# Nanobody design against a Streptomyces thioesterase II family protein

Target sequence: MTRYLRRGGPRHDGRLRMFCFPYAGGGASAYAGWQRWLGTGIEVLPVQLPGREGRMTEPRFTDLPALVADLDRELGEELDHPHVLFGHSMGALIAFALAQHRRARGERLPLALLLGAHHGRGHV

Starting nanobody, numbered sequentially along the chain: QVQLVESGGGLVQAGGSLRLSCAASGFTFPPREMYWYRQAPGKEREWVAAIRISTGSAEYADSVKGRFTISRDNAKNTVYLQMNSLKPEDTAVYYCYVGGYNDYWGQGTQVTVSA

Predicted structure:
Amino acid sequence: MTRYLRRGGPRHDGRLRMFCFPYAGGGASAYAGWQRWLGTGIEVLPVQLPGREGRMTEPRFTDLPALVADLDRELGEELDHPHVLFGHSMGALIAFALAQHRRARGERLPLALLLGAHHGRGHV
Amino acid sequence: QVQLVESGGGLVQAGGSLRLSCAASGFTFPPREMYWYRQAPGKEREWVAAIRISTGSAEYADSVKGRFTISRDNAKNTVYLQMNSLKPEDTAVYYCYVGGYNDYWGQGTQVTVSA
Repeated sequence: MTRYLRRGGPRHDGRLRMFCFPYAGGGASAYAGWQRWLGTGIEVLPVQLPGREGRMTEPRFTDLPALVADLDRELGEELDHPHVLFGHSMGALIAFALAQHRRARGERLPLALLLGAHHGRGHV
Repeated sequence: QVQLVESGGGLVQAGGSLRLSCAASGFTFPPREMYWYRQAPGKEREWVAAIRISTGSAEYADSVKGRFTISRDNAKNTVYLQMNSLKPEDTAVYYCYVGGYNDYWGQGTQVTVSA
């Protein structure tokens, strides 16, 4: 199990996976309760980034391509199944960049990108 | 073309052993994980075991823990399922699966465990 995820249920039950990326000031906890609200038809997977919440002692990534390469390395097997990526603001930038990174490598792509607008100059 | 070819199925008495193989070919990129699933008559396909190809790290369904072992031979692009202490409930078609660019399934190999 990668440090990017805290899975609360079975891994191999065939559900569509929804990876949720936090916005710049947030962490995985921003998605608390989404699994209950969305029901059992989709597995909600909030992503825990370095330098936030349970990973507070790890250095933050300051380079989006570097973060995305690490996400692909650590989450790749999770992303090799039917999935969608969700993100708002900074999380949308991460989700989009991850999809682009995987497309460039000929890897499995999300069925959908669920992205909110981002207007500022961001960092990871 | 990507192919997954299972072999090693057969008829065996309860308490016996079988070793299944899954040979993978035609992948542009090596699979990150490979999986065994099974489907008994009249039941939904269920997950059995997974192995991370780079590390050999394995996971098992509760129903097979301690009896089945998944392993890999990266030089042969092959994954194995060693099935020990077989029970009639293990009777099923066993499928190799890779979640790559698409969902890739093998043709399946029949395992029949007689009482």

All structures and outcomes here are computed predictions of the binding interface, not measurements.

## CDR3 beside the target's D80 and H81

The first step changes G to R at position 100, in the binder's CDR3, where the glycine only grazes the target's D80 and R108. The variant is predicted to bind about as well as the start, which remains the baseline. R100 forms salt bridges with D80 and E107, but the binder's R32 loses its bridge to D72 and its Y97 loses a hydrogen bond to H81, perhaps cancelling the gain.

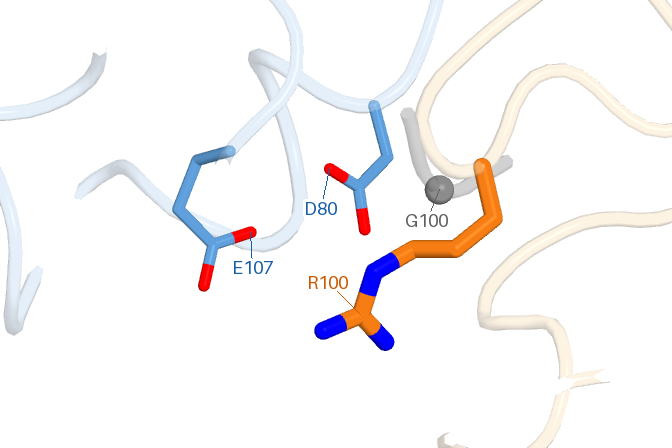
G to R at position 100 near D80 and E107, with the old side chain gray, the new one orange and target residues blue. Only one of the repeated predictions is pictured each time, with dashes for its possible hydrogen bonds; the text follows the consensus of the predictions, so the two can differ.

Next comes Y to L at position 97. This CDR3 tyrosine packs against the target's H81 and hydrogen-bonds to it. By the model, the variant is far less likely to bind, and it is dropped. No reliable pose emerges; leucine lacks both the ring and the hydroxyl, and either may matter.

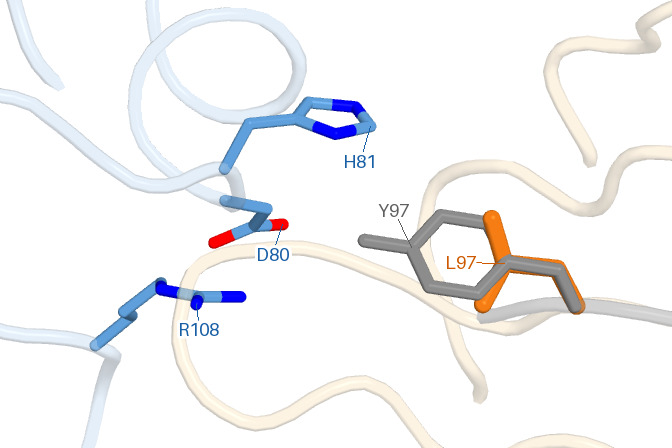
Y to L at position 97, overlaid on the baseline pose, with D80, H81 and R108.

## The acidic patch and its neighboring loops

In CDR1, E changes to G at position 33. The glutamate forms a salt bridge with the target's R11 but also lies against the like-charged E77. The variant is predicted to bind better and becomes the baseline. G33 hardly meets E77, while the binder gains hydrogen bonds from Y35 to E77 and from Y37 to the H12 backbone, and a salt bridge from R52 to E78. Relief of repulsion probably outweighs the loss of the bridges to R11 and of R32's bridge to D80.

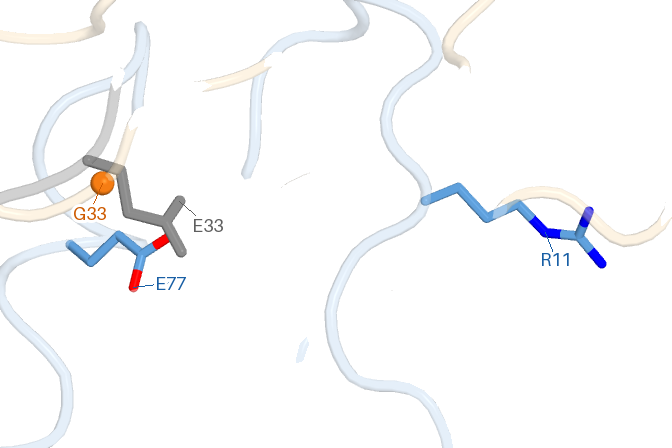
E to G at position 33, with R11 and E77.

G to R at position 100 is then tried on this baseline, where the glycine backbone hydrogen-bonds to the target's R108. The two designs are about level by the score, so the glycine stays. R100 packs against D80 and pairs with E107, while the binder's R32 trades D72 for D80, apparently an even exchange overall.

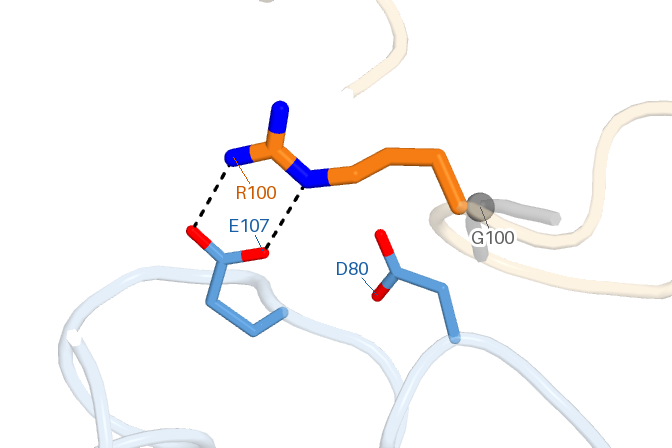
G to R at position 100, with D80 and E107.

The following step changes R to T at position 32. This CDR1 arginine bridges to the target's D72 and E107, hydrogen-bonds to the D72 backbone and lies against helical G76 and E77, though close to the positive R102 and R105. Predicted binding is far worse, and the change is discarded. The model cannot place the variant with confidence, plausibly because threonine has neither the reach nor the charge to engage these acids.

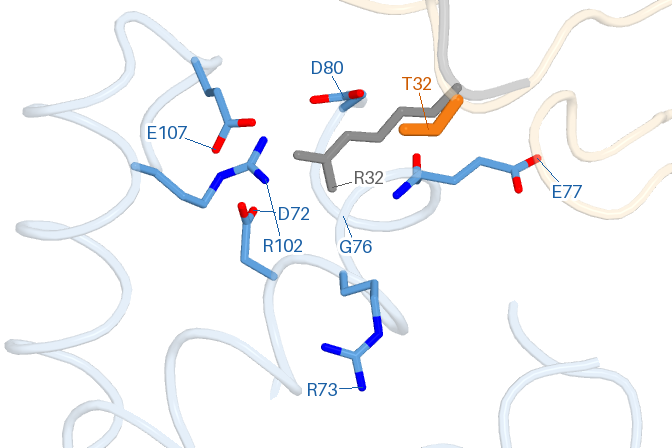
R to T at position 32, overlaid on the baseline pose, with D72, G76, E77, D80 and E107.

One step combines G to P at position 99 with G to R at position 100. The binder's G99 only brushes the target's D80 and H81, while the G100 backbone bonds to R108. The pair is superior by the score and is carried forward. P99 packs against D80 and H81, R100 bridges to D80 and E107, and R32 shifts from D72 to D80 and the G76 backbone. Since R100 alone made little difference, the proline seems important, perhaps stiffening the loop so that the arginine can contribute.

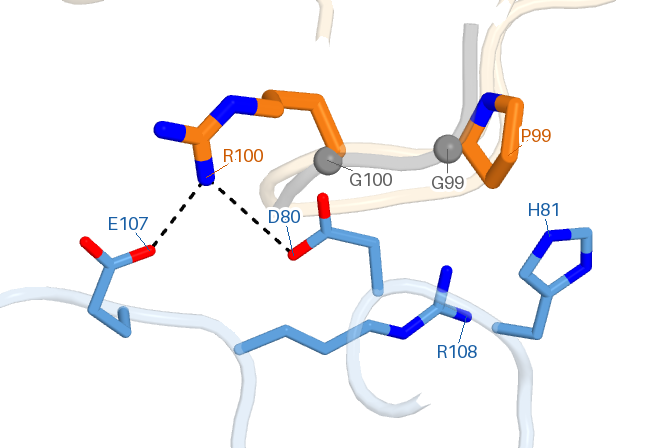
G to P at position 99 and G to R at position 100, with D80, H81, E107 and R108.

Another step pairs Y to L at position 35 with D to Y at position 103. The binder's Y35 packs against the target's H12 and H81 and hydrogen-bonds to H81; its D103 touches P82 and forms a salt bridge with R108. This variant is far less likely to bind, by the model, and neither change is kept. It has no dependable pose. The changes remove an aromatic ring and a complementary charge, and their effects cannot be separated here.

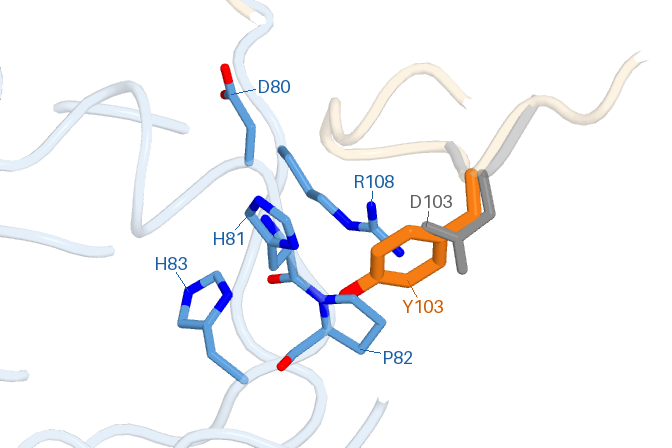
D to Y at position 103, overlaid on the baseline pose, with H81, P82 and R108.

At position 101 in CDR3, Y changes to L. The tyrosine makes only glancing contact with the target's G106 and R108. The model predicts better binding, and this becomes the baseline. L101 packs against E107, suggesting that a flexible aliphatic side chain settles against this target loop more easily than a ring.

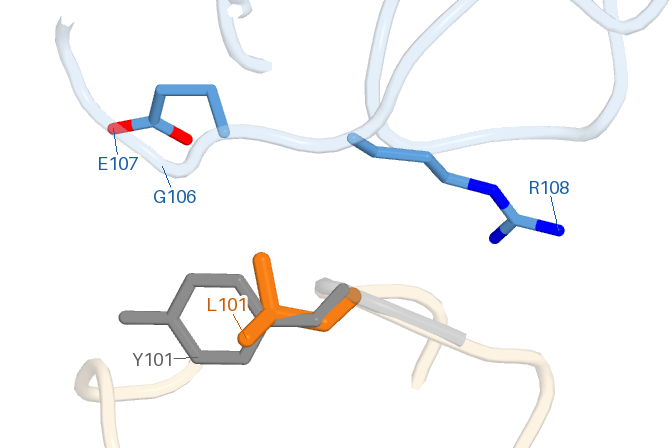
Y to L at position 101, with G106, E107 and R108.

R to H at position 32 then comes together with R to W at position 100. Both binder arginines bridge to the target's D80 and E107, and R32 also lies along G76 and E77. The result is far inferior by the score and is set aside. H32 keeps that packing and hydrogen-bonds to D80, but W100 scarcely reaches D80 or R108. The lost salt bridges are the likely cause, though neither change can be singled out.

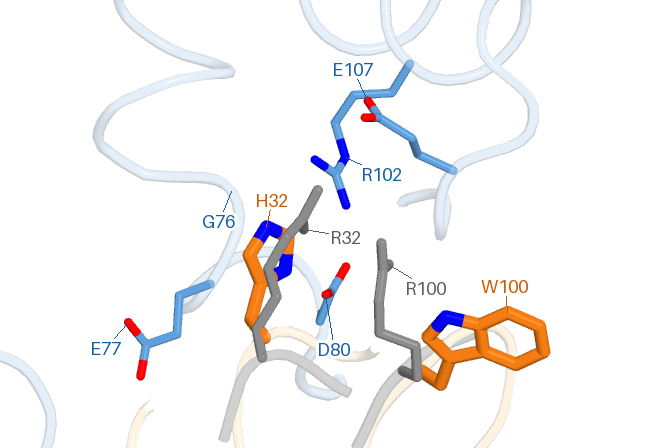
R to H at position 32 and R to W at position 100, with G76, E77, D80 and E107.

## Around the target's H81

The next step changes P to A at position 99, where the proline packs against the target's D80 and H81. The variant is predicted to bind worse, so proline stays. A99 touches the same residues, and the binder's Y35 and Y97 even gain contacts. The contacts do not explain the decline; lost backbone rigidity might.

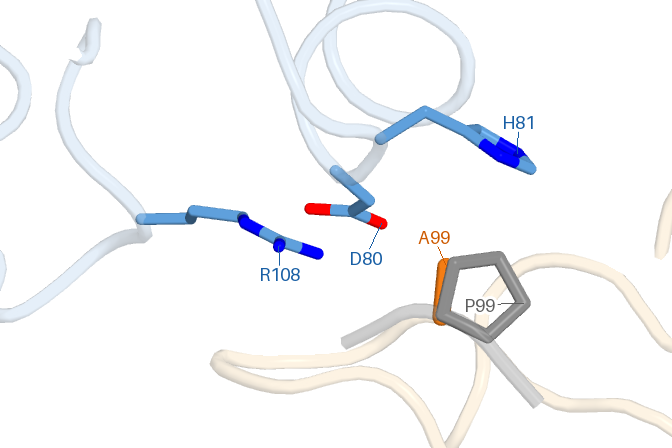
P to A at position 99, with D80, H81 and R108.

Y to T at position 35 replaces the CDR1 ring that packs against the target's H12 and H81 and hydrogen-bonds to H81. By the score this is far inferior, and the baseline stands. No convincing pose is found. Threonine retains a hydroxyl but is probably too short to span the histidines.

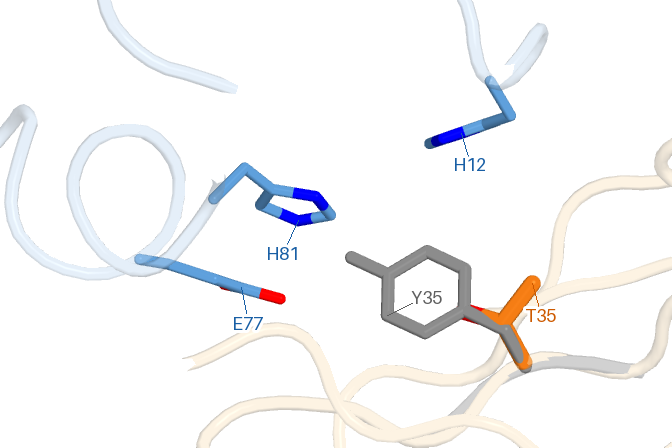
Y to T at position 35, overlaid on the baseline pose, with H12, E77 and H81.

Y changes to W at position 97, where the tyrosine now only lightly touches the target's H81 and P82. The variant is predicted to bind far worse and is not kept. W97 packs against P82, but the binder's D103 loses its own contact there and L101 leaves E107. The larger ring may unsettle CDR3; with the leucine result, this suggests a need for tyrosine's particular shape.

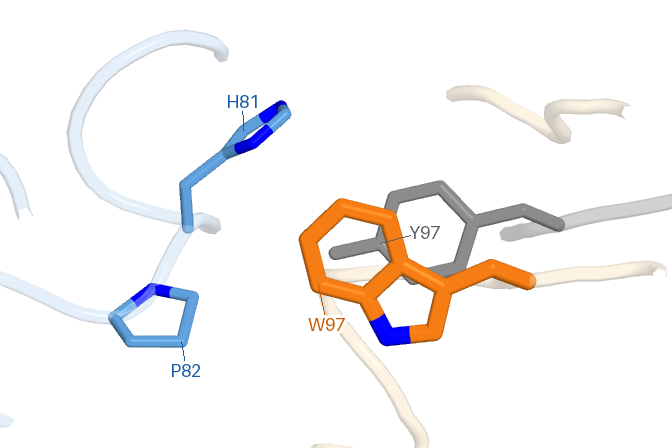
Y to W at position 97, with H81 and P82.

## Around the target's D80 and E107

R to Y at position 100 replaces the binder side chain that bridges to the target's D80 and E107. The model finds this variant less likely to bind, and arginine is retained. Y100 makes little contact, and the binder's R32 regains D72 but nears the like-charged R105. With P99 in place, the positive charge at position 100 appears useful.

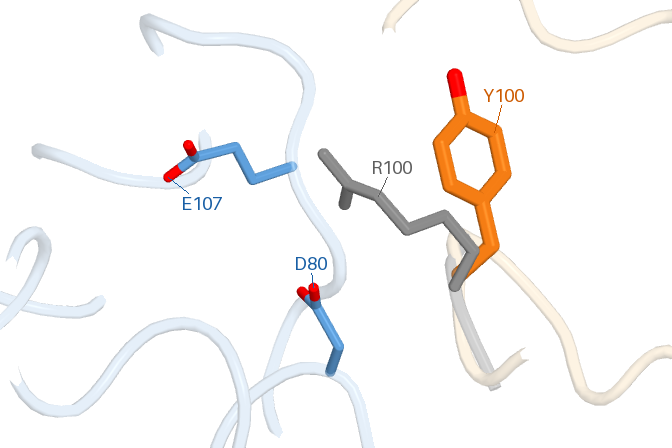
R to Y at position 100, with D80 and E107.

R to Y at position 32 is combined with Y to W at position 97. The binder's R32 bridges to D80 and E107 and bonds to the G76 backbone, while its Y97 skims H81 and P82. The combination is far inferior by the score and is dropped. Its pose is unreliable. W97 alone was already very costly, so this says little about Y32.

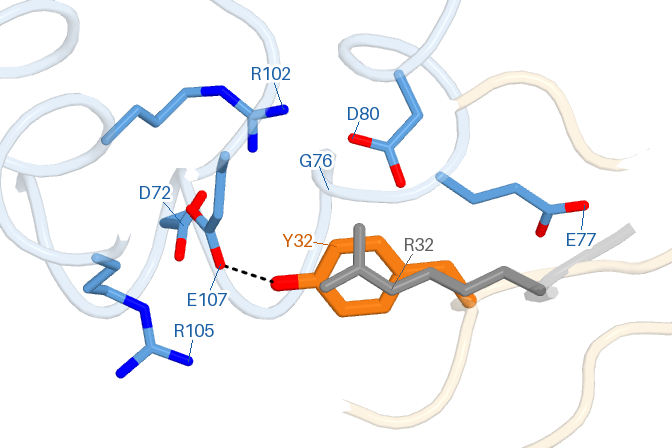
R to Y at position 32, with G76, E77, D80 and E107.

P to Y at position 99 replaces the compact ring lying against the target's D80 and H81. Predicted binding is far worse, and the baseline is unchanged. The model settles on no confident arrangement. Like alanine, tyrosine gives up proline's backbone constraint, and its bulk may also crowd the site.

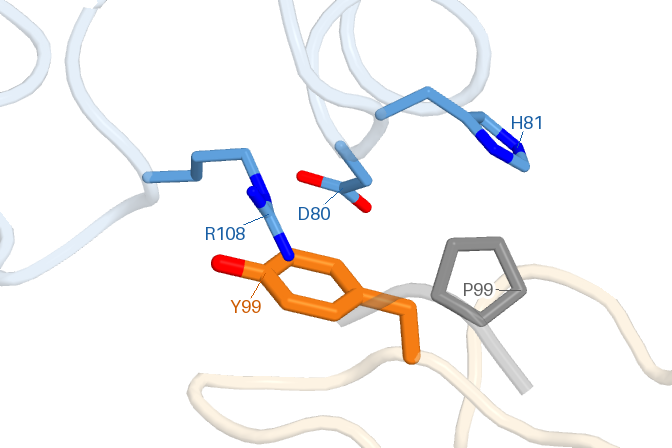
P to Y at position 99, with D80, H81 and R108.

L changes to M at position 101, where the leucine rests against the target's E107. The variant is about as likely to bind, by the model, and leucine is kept. M101 extends across G106, E107 and R108 without benefit, suggesting that either aliphatic side chain suffices.

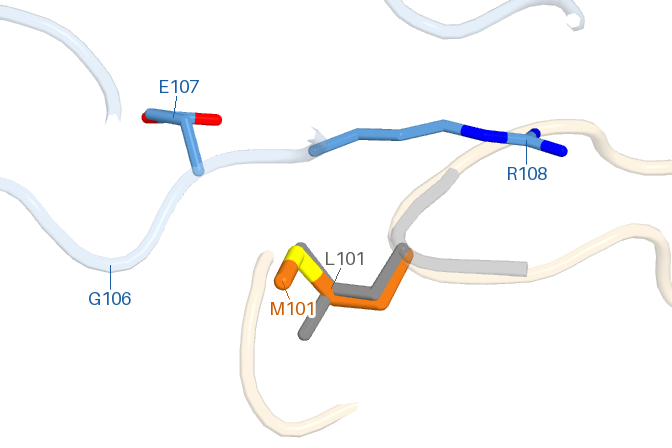
L to M at position 101, with G106, E107 and R108.

## The interface as a whole

The best design carries G33, P99, R100 and L101. It is predicted to bind far better than the start, with moderate confidence in the modelled interface.

Final sequence: QVQLVESGGGLVQAGGSLRLSCAASGFTFPPRGMYWYRQAPGKEREWVAAIRISTGSAEYADSVKGRFTISRDNAKNTVYLQMNSLKPEDTAVYYCYVPRLNDYWGQGTQVTVSA

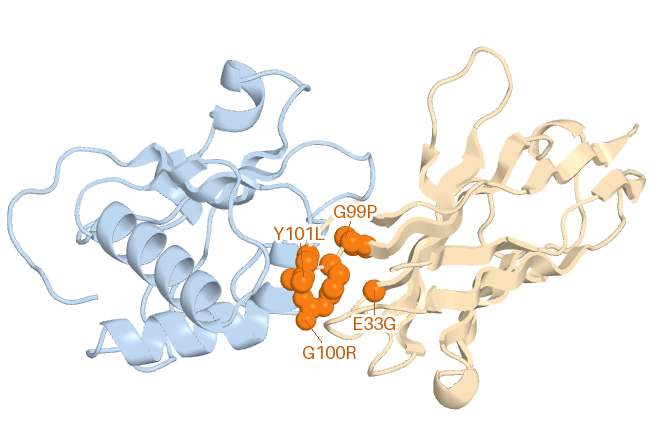
The final complex, with the target pale blue, the binder pale orange and the changed side chains as orange spheres.

The predictions favor arginines at binder positions 32 and 100, facing the target's D80 and E107, and tyrosines at 35, against H12 and H81, and at 97, beside H81. They favor proline at 99, glycine over glutamate at 33 near E77, and leucine or methionine at 101 against E107. The binder's D103 pairs with R108 and its R52 with E77, although neither was tested alone. The changes to avoid are removing either arginine's charge, shortening Y35, resizing Y97, and placing an aromatic side chain at positions 99 to 101.